Antibody mutations against an M15 family peptidase

The target is an M15 family peptidase from Eubacteriales: MVSVEIPVWRLRNGQKVAGTAHVQVLSSIANDVKEIFTEIYNGPEQFPIESVGGYNWRSNGLGSNHSSGTAIDINPDANPQIDVDSTTVLVGNKWEPGVNPYSIGRDSDVVKAFGKHGWNWGAGFSRADMMHFDY

The starting antibody Fv (chains numbered sequentially; H: marks heavy, L: light, and target residues have no prefix): VH: QVQLVQSGAEVKKPGSSVKVSCKAFGGNFDIPQISWVRQAPGQGLEWMGRIITVNGTVNYAQKFQGRVTLIADKSTNTAYMELSSLRSEDTAVYYCAGVLFLFFVNAISIWGQGTMVTVSS VL: DIQMTQSPSSLSASVGDRVTITCRASQGVNGYLAWYQQKPEKAPKSLIYAANILHSGVPSRFSGSGSGTDFTLTISSLQPEDFATYYCQQSYSRVWTFGGGTKVEIK

Predicted starting complex, target first:
């Protein structure tokens, strides 16, 4: 595992502020992860990343790709895990893309960058996981 | 909308190589991932590998490791599959298959028409 | 590699019948399961992804269900155009695998 330094936008008093974060991932995908977050950073949304986690980020549940260092969670509080009924929030808070700036939308720079690099977004799971991307 | 059009049928001798092309039509070539799948006569579908078009990253089925090469050429909107050291059991229809959704890249959405490759002595 | 076992290998049915096809993975695939339809001498057609989500333009009589290792494709009322071979496929691992197929024939 390696720690990858990534560029991020923070949202402070309604303004985008440049910063950095670190995410721990499998060394063989480290360059890919750096490219993904650089694309998000340079995208037109300037999508704010408050929280990002990789290796062993999750303490339990569906974390098998996190334990392998091949999964990343972004802004969990705004990007919930939703039960198979499509309405019950299991983890996190209400998903409000276009309203909550931390929520990841289907057409967002986040989804586009991960998708272009072959990463799957957890929104397509039967138990949708809006924060989650895996390789 | 987007269509994948493959090169024509080929007849090859054992020990030779074949290169099948797969060209995308119907607007911009925004296919993030292309898989190659083959089907021998009367048999099921067999996944050979895939290529991520943004950076050329490949994954191959173990059976084909060392014999298959996948290439994506964004300048011509064309993907290629090359299979070397051909044997009679490589006689099959070869399909290219495209993933279209950036939000779910593990789903094949469109298929090429297939290319029959016949390997005979 | 994750092995995918389909059953039955073939079945005969009449128009209007409810048809059920099963697919079992040798290990859990976390809902990364797709279904395809193939008619003779034609390319496959994508039906379902993520275990239960229909591709655009696929009739609502098709549905997918299951999770983990056990998955089912259901055709609620078989139509003449549904006589084909159906394949399941996992995309959980970096190496994707297909099931052996199920041929649905007219009775």
């Amino acid at each position: 595992m390696v720690s990858v330094e990534i560029p991020v936008w923070r949202l402070r008093n309604g303004q985008k502020v440049a910063g950095t974060a670190h995410v721990q991932v499998l060394s063989s995908i480290a360059n890919d992860v750096k490219e993904i977050f650089t694309e998000i950073y340079n995208g037109p949304e300037q999508f704010p990343i408050e929280s990002v986690g990789g290796y062993n980020w999750r303490s339990n549940g569906l974390g098998s790709n996190h334990s392998s260092g091949t999964a990343i969670d972004i802004n969990p509080d705004a990007n919930p895990q939703i039960d198979v009924d499509s309405t019950t929030v299991l983890v996190g808070n209400k998903w409000e893309p276009g309203v909550n700036p931390y929520s990841i939308g289907r057409d967002s720079d986040v989804v586009k960058a991960f998708g272009k690099h072959g990463w799957n977004w957890g929104a397509g799971f039967s138990r949708a996981d809006m924060m989650h991307f895996d390789y | 909308q987007v269509q994948l059009v493959q090169s024509g049928a080929e007849v090859k001798k054992p020990g030779s190589s074949v290169k099948v092309s797969c060209k995308a039509f119907g607007g911009n070539f925004d296919i993030p991932q292309i898989s190659w799948v083959r089907q021998a006569p009367g048999q099921g579908l067999e996944w050979m590998g895939r290529i991520i078009t943004v950076n050329g990253t490949v994954n191959y089925a173990q059976k084909f490791q060392g014999r298959v090469t996948l290439i994506a050429d964004k300048s011509t909107n064309t993907a290629y599959m090359e299979l070397s050291s051909l044997r009679s059991e490589d006689t099959a229809v070869y399909y290219c298959a495209g993933v279209l959704f950036l939000f779910f890249v593990n789903a094949i959405s469109i298929w090429g028409q297939g290319t029959m490759v016949t390997v005979s002595s | 590699d994750i092995q995918m076992t389909q059953s039955p290998s073939s079945l005969s049915a009449s128009v209007g019948d409810r048809v059920t096809i099963t697919c079992r993975a040798s290990q859990g695939v976390n809902g990364y399961l797709a279904w395809y339809q193939q008619k003779p001498e034609k390319a496959p057609k994508s039906l379902i992804y993520a275990a239960n989500i229909l591709h655009s333009g696929v009739p609502s009589r098709f549905s997918g269900s299951g999770s983990g290792t056990d998955f089912t494709l259901t055709i609620s009322s078989l139509q003449p155009e549904d006589f084909a071979t159906y394949y399941c496929q996992q995309s959980y691992s970096r190496v994707w695998t297909f099931g052996g197929g199920t041929k649905v024939e007219i009775k």

All structures and binding effects here are computed predictions, and none is an experimental measurement.

1. What happens when H:V54H, H:N106T, L:Y32L and L:A50N are made together? Result: the predicted effect is strongly negative, and the starting design remains the incumbent, the best so far. Originally, L:Tyr32 hydrogen-bonds to Asn120 and Asp134, H:Asn106 rests against Asn120, and H:Val54 against Lys116 and His117. Leucine cannot make tyrosine's hydrogen bonds, but the variant cannot be placed reliably on the target, so the cause is unclear.

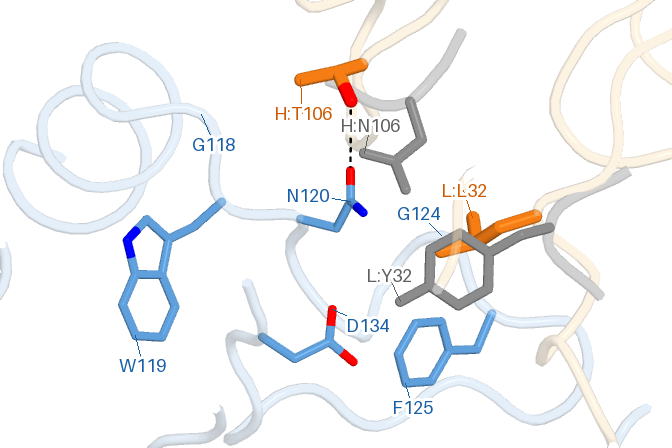
L:Y32L and H:N106T near Asn120, Phe125 and Asp134, with old side chains gray, new ones orange and target residues blue. Only one of the repeated predictions is pictured each time, with dashes for its possible hydrogen bonds; the text counts only contacts that most of the models share.

2. Does H:I52L, which moves a side-chain branch in CDR-H2, matter? Result: the predicted effect is about neutral, and the incumbent stays. Leucine keeps isoleucine's contact with His117 and also reaches Gly118, suggesting that either hydrophobic shape fits.

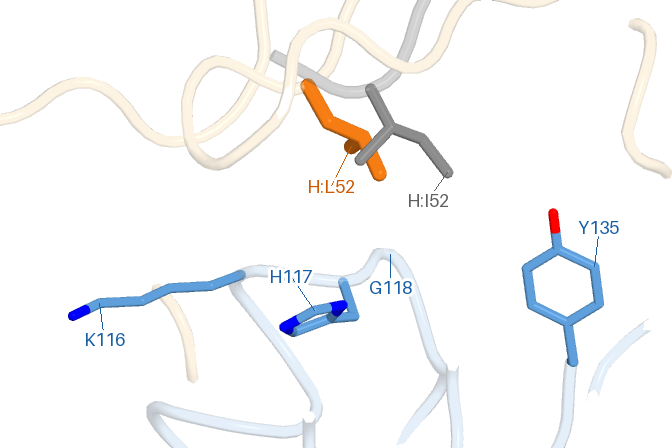
H:I52L beside His117 and Gly118.

3. How does a large aromatic ring fare in CDR-H3, with H:L102W? Result: the predicted effect is negative. Leucine lies against Lys112, Gly115 and Lys116 on a target helix, whereas tryptophan loses Lys112. The ring may fit this helix less well, despite a new backbone hydrogen bond between H:Phe103 and Trp121.

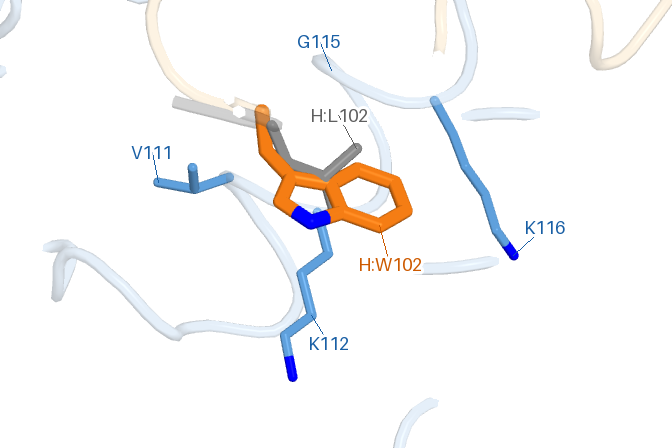
H:L102W with Lys112, Gly115 and Lys116.

4. What follows from H:L102I, H:F103G, H:V105T and L:N30D? Result: the predicted effect is roughly neutral, so the set is not kept. H:Ile102 leaves the helix, and H:Gly103 gives up the ring's packing against Arg106 and Trp121. H:Thr105 trades broad packing for a hydrogen bond to Asn120, while L:Asp30 settles against Phe125. Gains and losses may cancel.

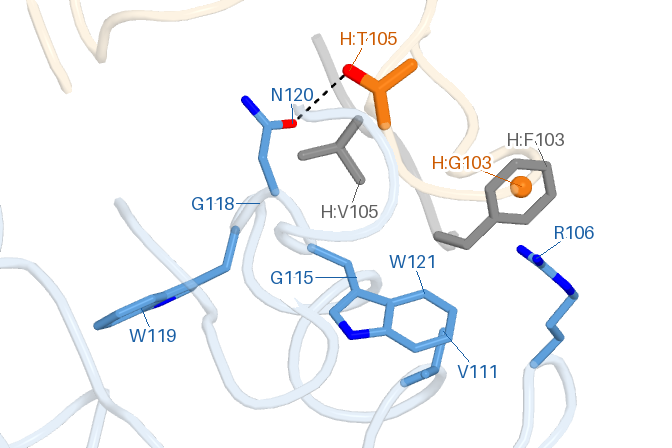
H:V105T and H:F103G near Arg106, Asn120 and Trp121.

5. What does L:G31K do in CDR-L1? Result: the predicted effect is positive, making this variant the incumbent. Glycine has no lasting contact, but lysine reaches Ser126. The antibody shifts, and L:Asn30 and framework residue L:Ser67 both hydrogen-bond to that serine. This hold on a target loop appears to outweigh the lost bond between L:Tyr32 and Asp134.

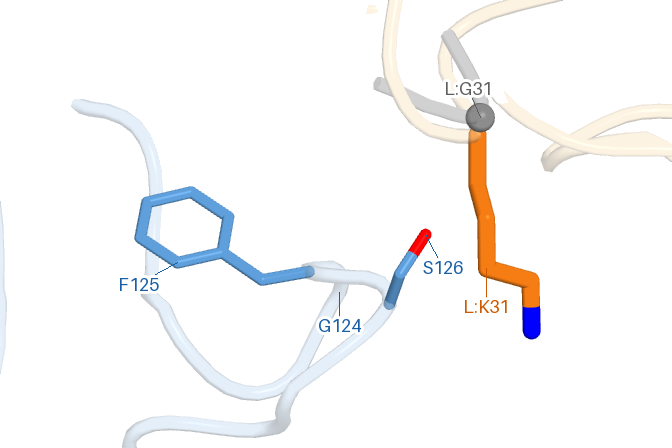
L:G31K near Phe125 and Ser126, with the old binder superimposed on the new pose.

6. What if H:P32S replaces the proline in CDR-H1? Result: a large negative effect is predicted. Proline only grazes Gly115, yet the serine variant has no dependable placement. Contacts do not explain this; proline's rigid ring may support the loop shape this pose needs.

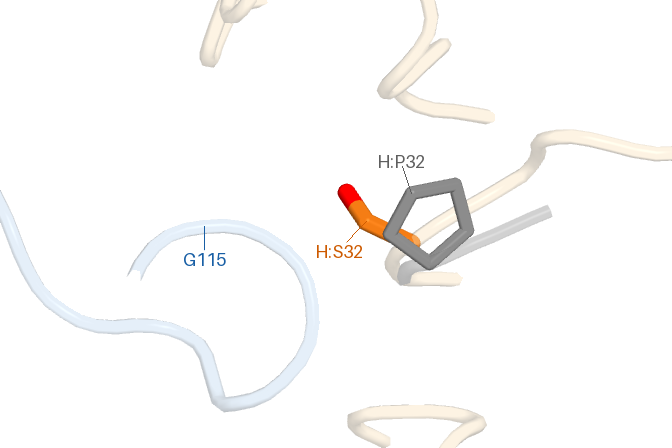
H:P32S near Gly115, with the variant overlaid on the earlier pose.

7. How does H:F103I, an aromatic-to-aliphatic swap in CDR-H3, turn out? Result: its predicted effect is strongly negative. Phenylalanine lies against Arg106 and Trp121, whereas isoleucine merely brushes Arg106 and Val111. L:Asn30 also loses a hydrogen bond to Ser126. Since variant 4 tolerates glycine here, the ring's value probably depends on the pose and neighbouring residues.

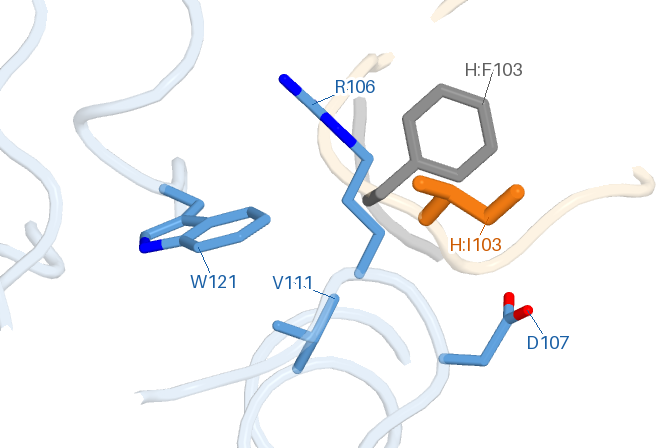
H:F103I with Arg106, Val111 and Trp121.

8. What comes of combining H:N55H, H:L102I and H:F103G? Result: the combination has a negative predicted effect. H:His55 hydrogen-bonds to Asp32 and His117, which asparagine hardly reaches. However, the pose moves, both mutated CDR-H3 positions lose their packing, and L:Asn30 releases the Ser126 backbone. Those losses plausibly outweigh the new bonds.

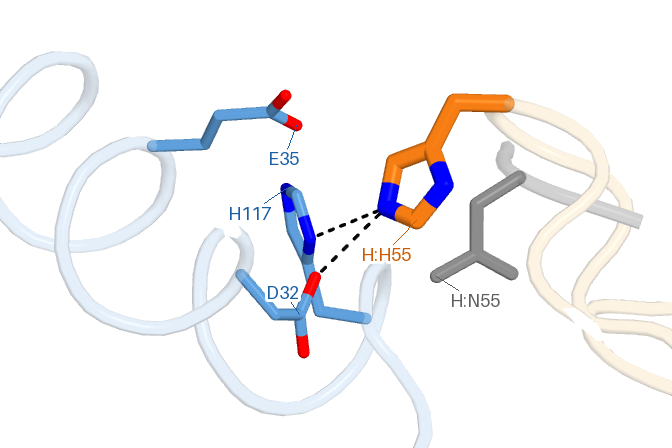
H:N55H near the target's Asp32, Glu35 and His117.

9. What about H:N55S, H:L100R and L:N30D? Result: the predicted effect is negative. H:Ser55 gains a hydrogen bond to Asp32, L:Asp30 preserves asparagine's contacts, and H:Arg100, like the leucine before it, finds no stable partner. The antibody repositions and H:Leu102 comes off the helix, a possible cost that cannot be assigned to one mutation.

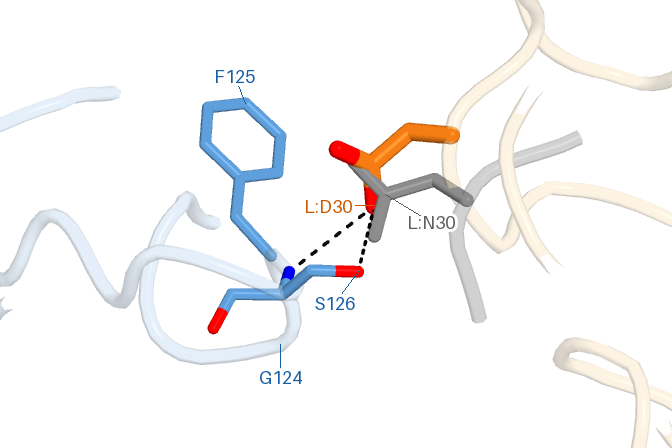
L:N30D beside Gly124, Phe125 and Ser126.

10. How do H:T57R, L:Y32F and L:Y92R act together? Result: their predicted effect is positive, and all three join the incumbent. In CDR-H2, where threonine only skims Tyr135, H:Arg57 forms salt bridges with Asp32 and Glu35. In CDR-L3, L:Arg92 replaces an unengaged tyrosine, pairing with Asp134, lying against Phe125 and bonding to Asn120 through its own backbone. L:Phe32 adds Asn120 and Gly124 to its Phe125 contact. Matching the target's acidic groups probably helps, even as the pose shifts and H:Leu102 leaves the helix, though no mutation is tested alone.

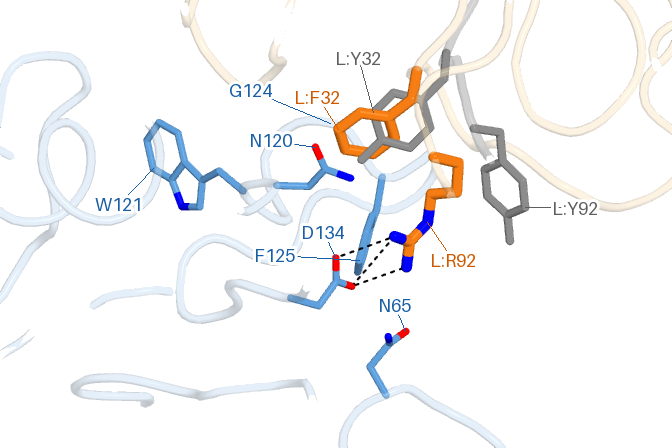
L:Y32F and L:Y92R among Asn120, Phe125 and Asp134.

11. Where do H:V54T, L:N30I and L:R92L lead? Result: the predicted effect is strongly negative. No trustworthy pose emerges, so the explanation rests on chemistry. L:Leu92 cannot form the Asp134 salt bridge, L:Ile30 has no polar side chain for Ser126, and H:Thr54 brings a hydroxyl to the packing against Lys116 and His117. Any of these could contribute.

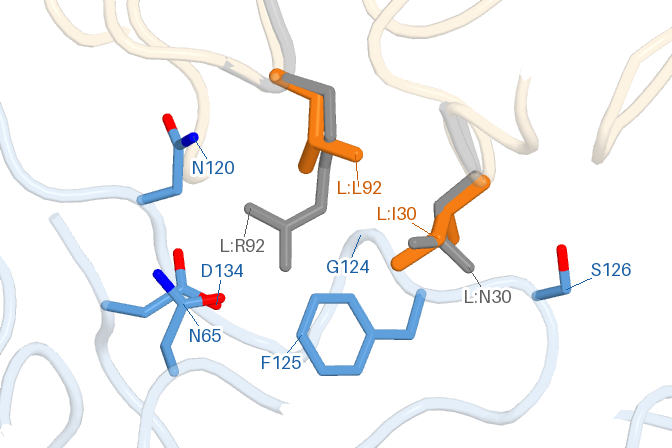
L:R92L and L:N30I near Phe125, Ser126 and Asp134, with the variant overlaid on the earlier pose.

12. What does H:P32S do in the present incumbent? Result: this time the predicted effect is essentially neutral, and proline stays. Serine rests against Lys116, which proline only grazes. Comparison with variant 6 shows how much a mutation's effect can depend on the rest of the interface.

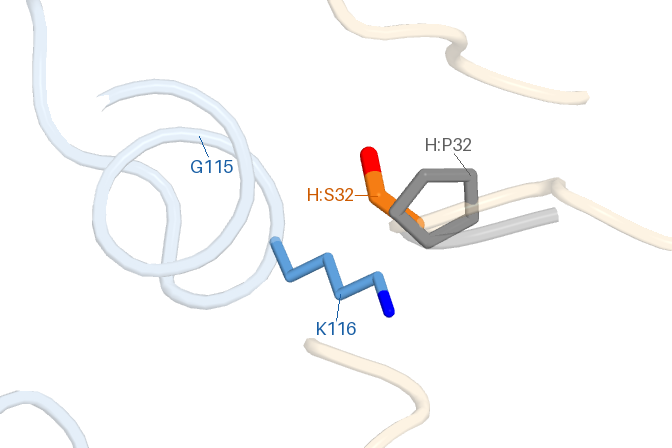
H:P32S beside Gly115 and Lys116.

13. What happens with L:N30V alone? Result: the mutation has a large negative predicted effect. Valine still touches Phe125 but loses asparagine's hydrogen bonds to Ser126. Nearby, L:Lys31 and L:Phe32 let go of Gly124, and L:Arg92 loses its bond to Asn120. A polar side chain here seems to secure the surrounding light-chain contacts.

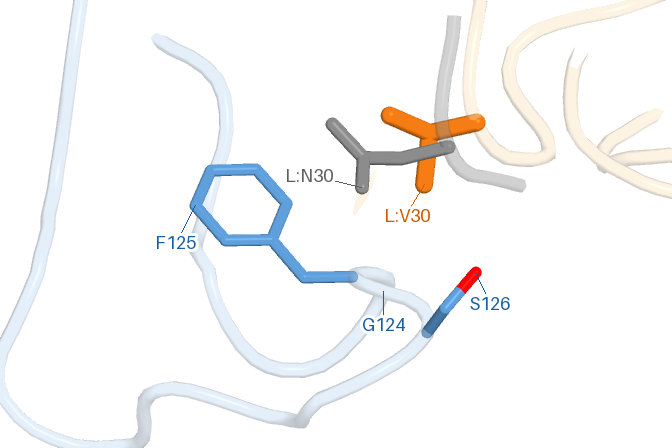
L:N30V with Gly124, Phe125 and Ser126.

14. How does the set H:I52L, H:V54A, L:R92Y and L:R94Y fare? Result: a strongly negative effect is predicted. H:Leu52 retains His117, but the shorter H:Ala54 no longer holds Lys116 or His117. L:Tyr92 forfeits the Asp134 salt bridge, and L:Tyr94 loses arginine's packing and hydrogen bond with Tyr135. The cost is probably shared among these losses.

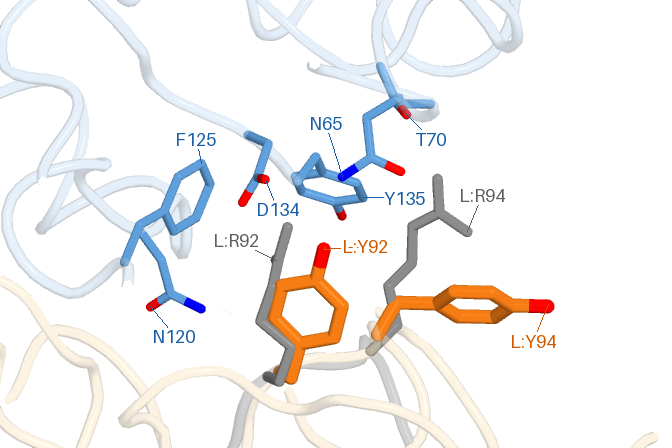
L:R92Y and L:R94Y near Asn120, Asp134 and Tyr135.

15. What is the effect of H:N55S, H:F101L, H:F104Y and L:N30D? Result: it is predicted to be positive, and this variant becomes the incumbent. H:Leu101 adds Lys112 to phenylalanine's helix contacts, Val111 and Gly115. H:Tyr104 keeps Trp121 and Ala123 and takes over Arg106 from H:Phe103, while giving up Gly124 and a backbone bond to Trp121. H:Ser55 drops the bonds to Asp32 and Glu35, and L:Asp30 maintains those to Ser126. Better CDR-H3 packing is a plausible reason, but the contributions are not separated.

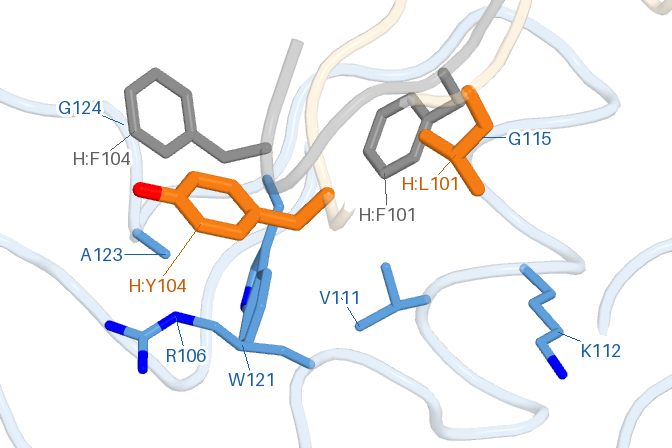
H:F104Y and H:F101L with Arg106, Val111, Lys112 and Trp121.

16. What do H:I52L, H:Y104W, L:R92N and L:R94F bring? Result: the predicted effect is strongly negative, and the incumbent stands. The variant's position on the target is uncertain. It removes the arginines that hold Asp134 and Tyr135, and tryptophan may crowd the site by Arg106 and Trp121.

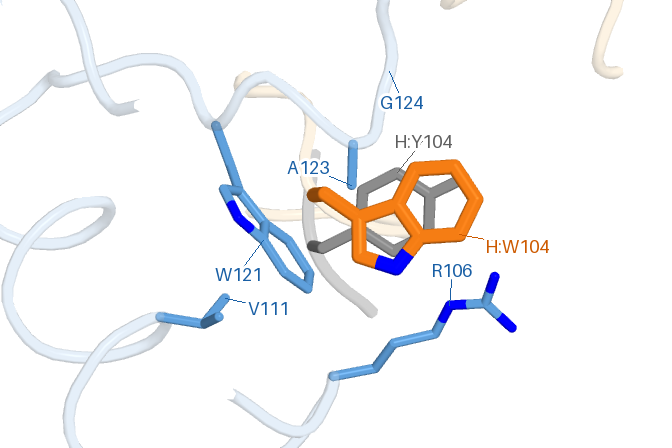
H:Y104W near Arg106, Trp121 and Ala123.

The best design overall is variant 15, whose predicted effect relative to the start is strongly positive. It carries H:N55S, H:T57R, H:F101L, H:F104Y, L:N30D, L:G31K, L:Y32F and L:Y92R.

Its sequence is: VH: QVQLVQSGAEVKKPGSSVKVSCKAFGGNFDIPQISWVRQAPGQGLEWMGRIITVSGRVNYAQKFQGRVTLIADKSTNTAYMELSSLRSEDTAVYYCAGVLLLFYVNAISIWGQGTMVTVSS VL: DIQMTQSPSSLSASVGDRVTITCRASQGVDKFLAWYQQKPEKAPKSLIYAANILHSGVPSRFSGSGSGTDFTLTISSLQPEDFATYYCQQSRSRVWTFGGGTKVEIK

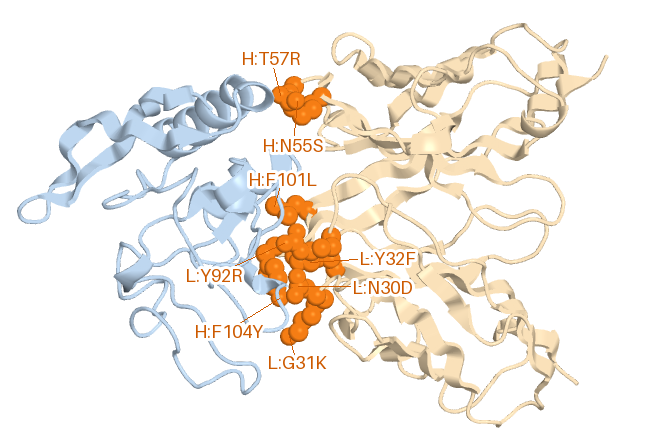
The final complex, with the target pale blue, the binder pale orange and side chains that differ from the start as orange spheres.

Against this target, the predictions favor arginines facing acidic residues: H:Arg57 at Asp32 and L:Arg92 at Asp134, with L:Arg94 holding the neighbouring Tyr135. Along the loop from Gly124 to Ser126, they favor a small hydrogen-bonding side chain, L:Asp30 or L:Asn30, beside L:Lys31 and the aromatic L:Phe32. The helical stretch from Val111 to His117 suits the aliphatic H:Ile52, H:Val54 and H:Leu101, while Arg106 and Trp121 suit a ring such as H:Tyr104. Many of these preferences come from combined mutations and remain inferences.

The predictions argue against a hydrophobic replacement for L:Asp30, uncharged replacements for the CDR-L3 arginines, and, in the backgrounds tried, H:L102W and H:F103I. They also caution against accepting a new hydrogen bond at the price of established packing.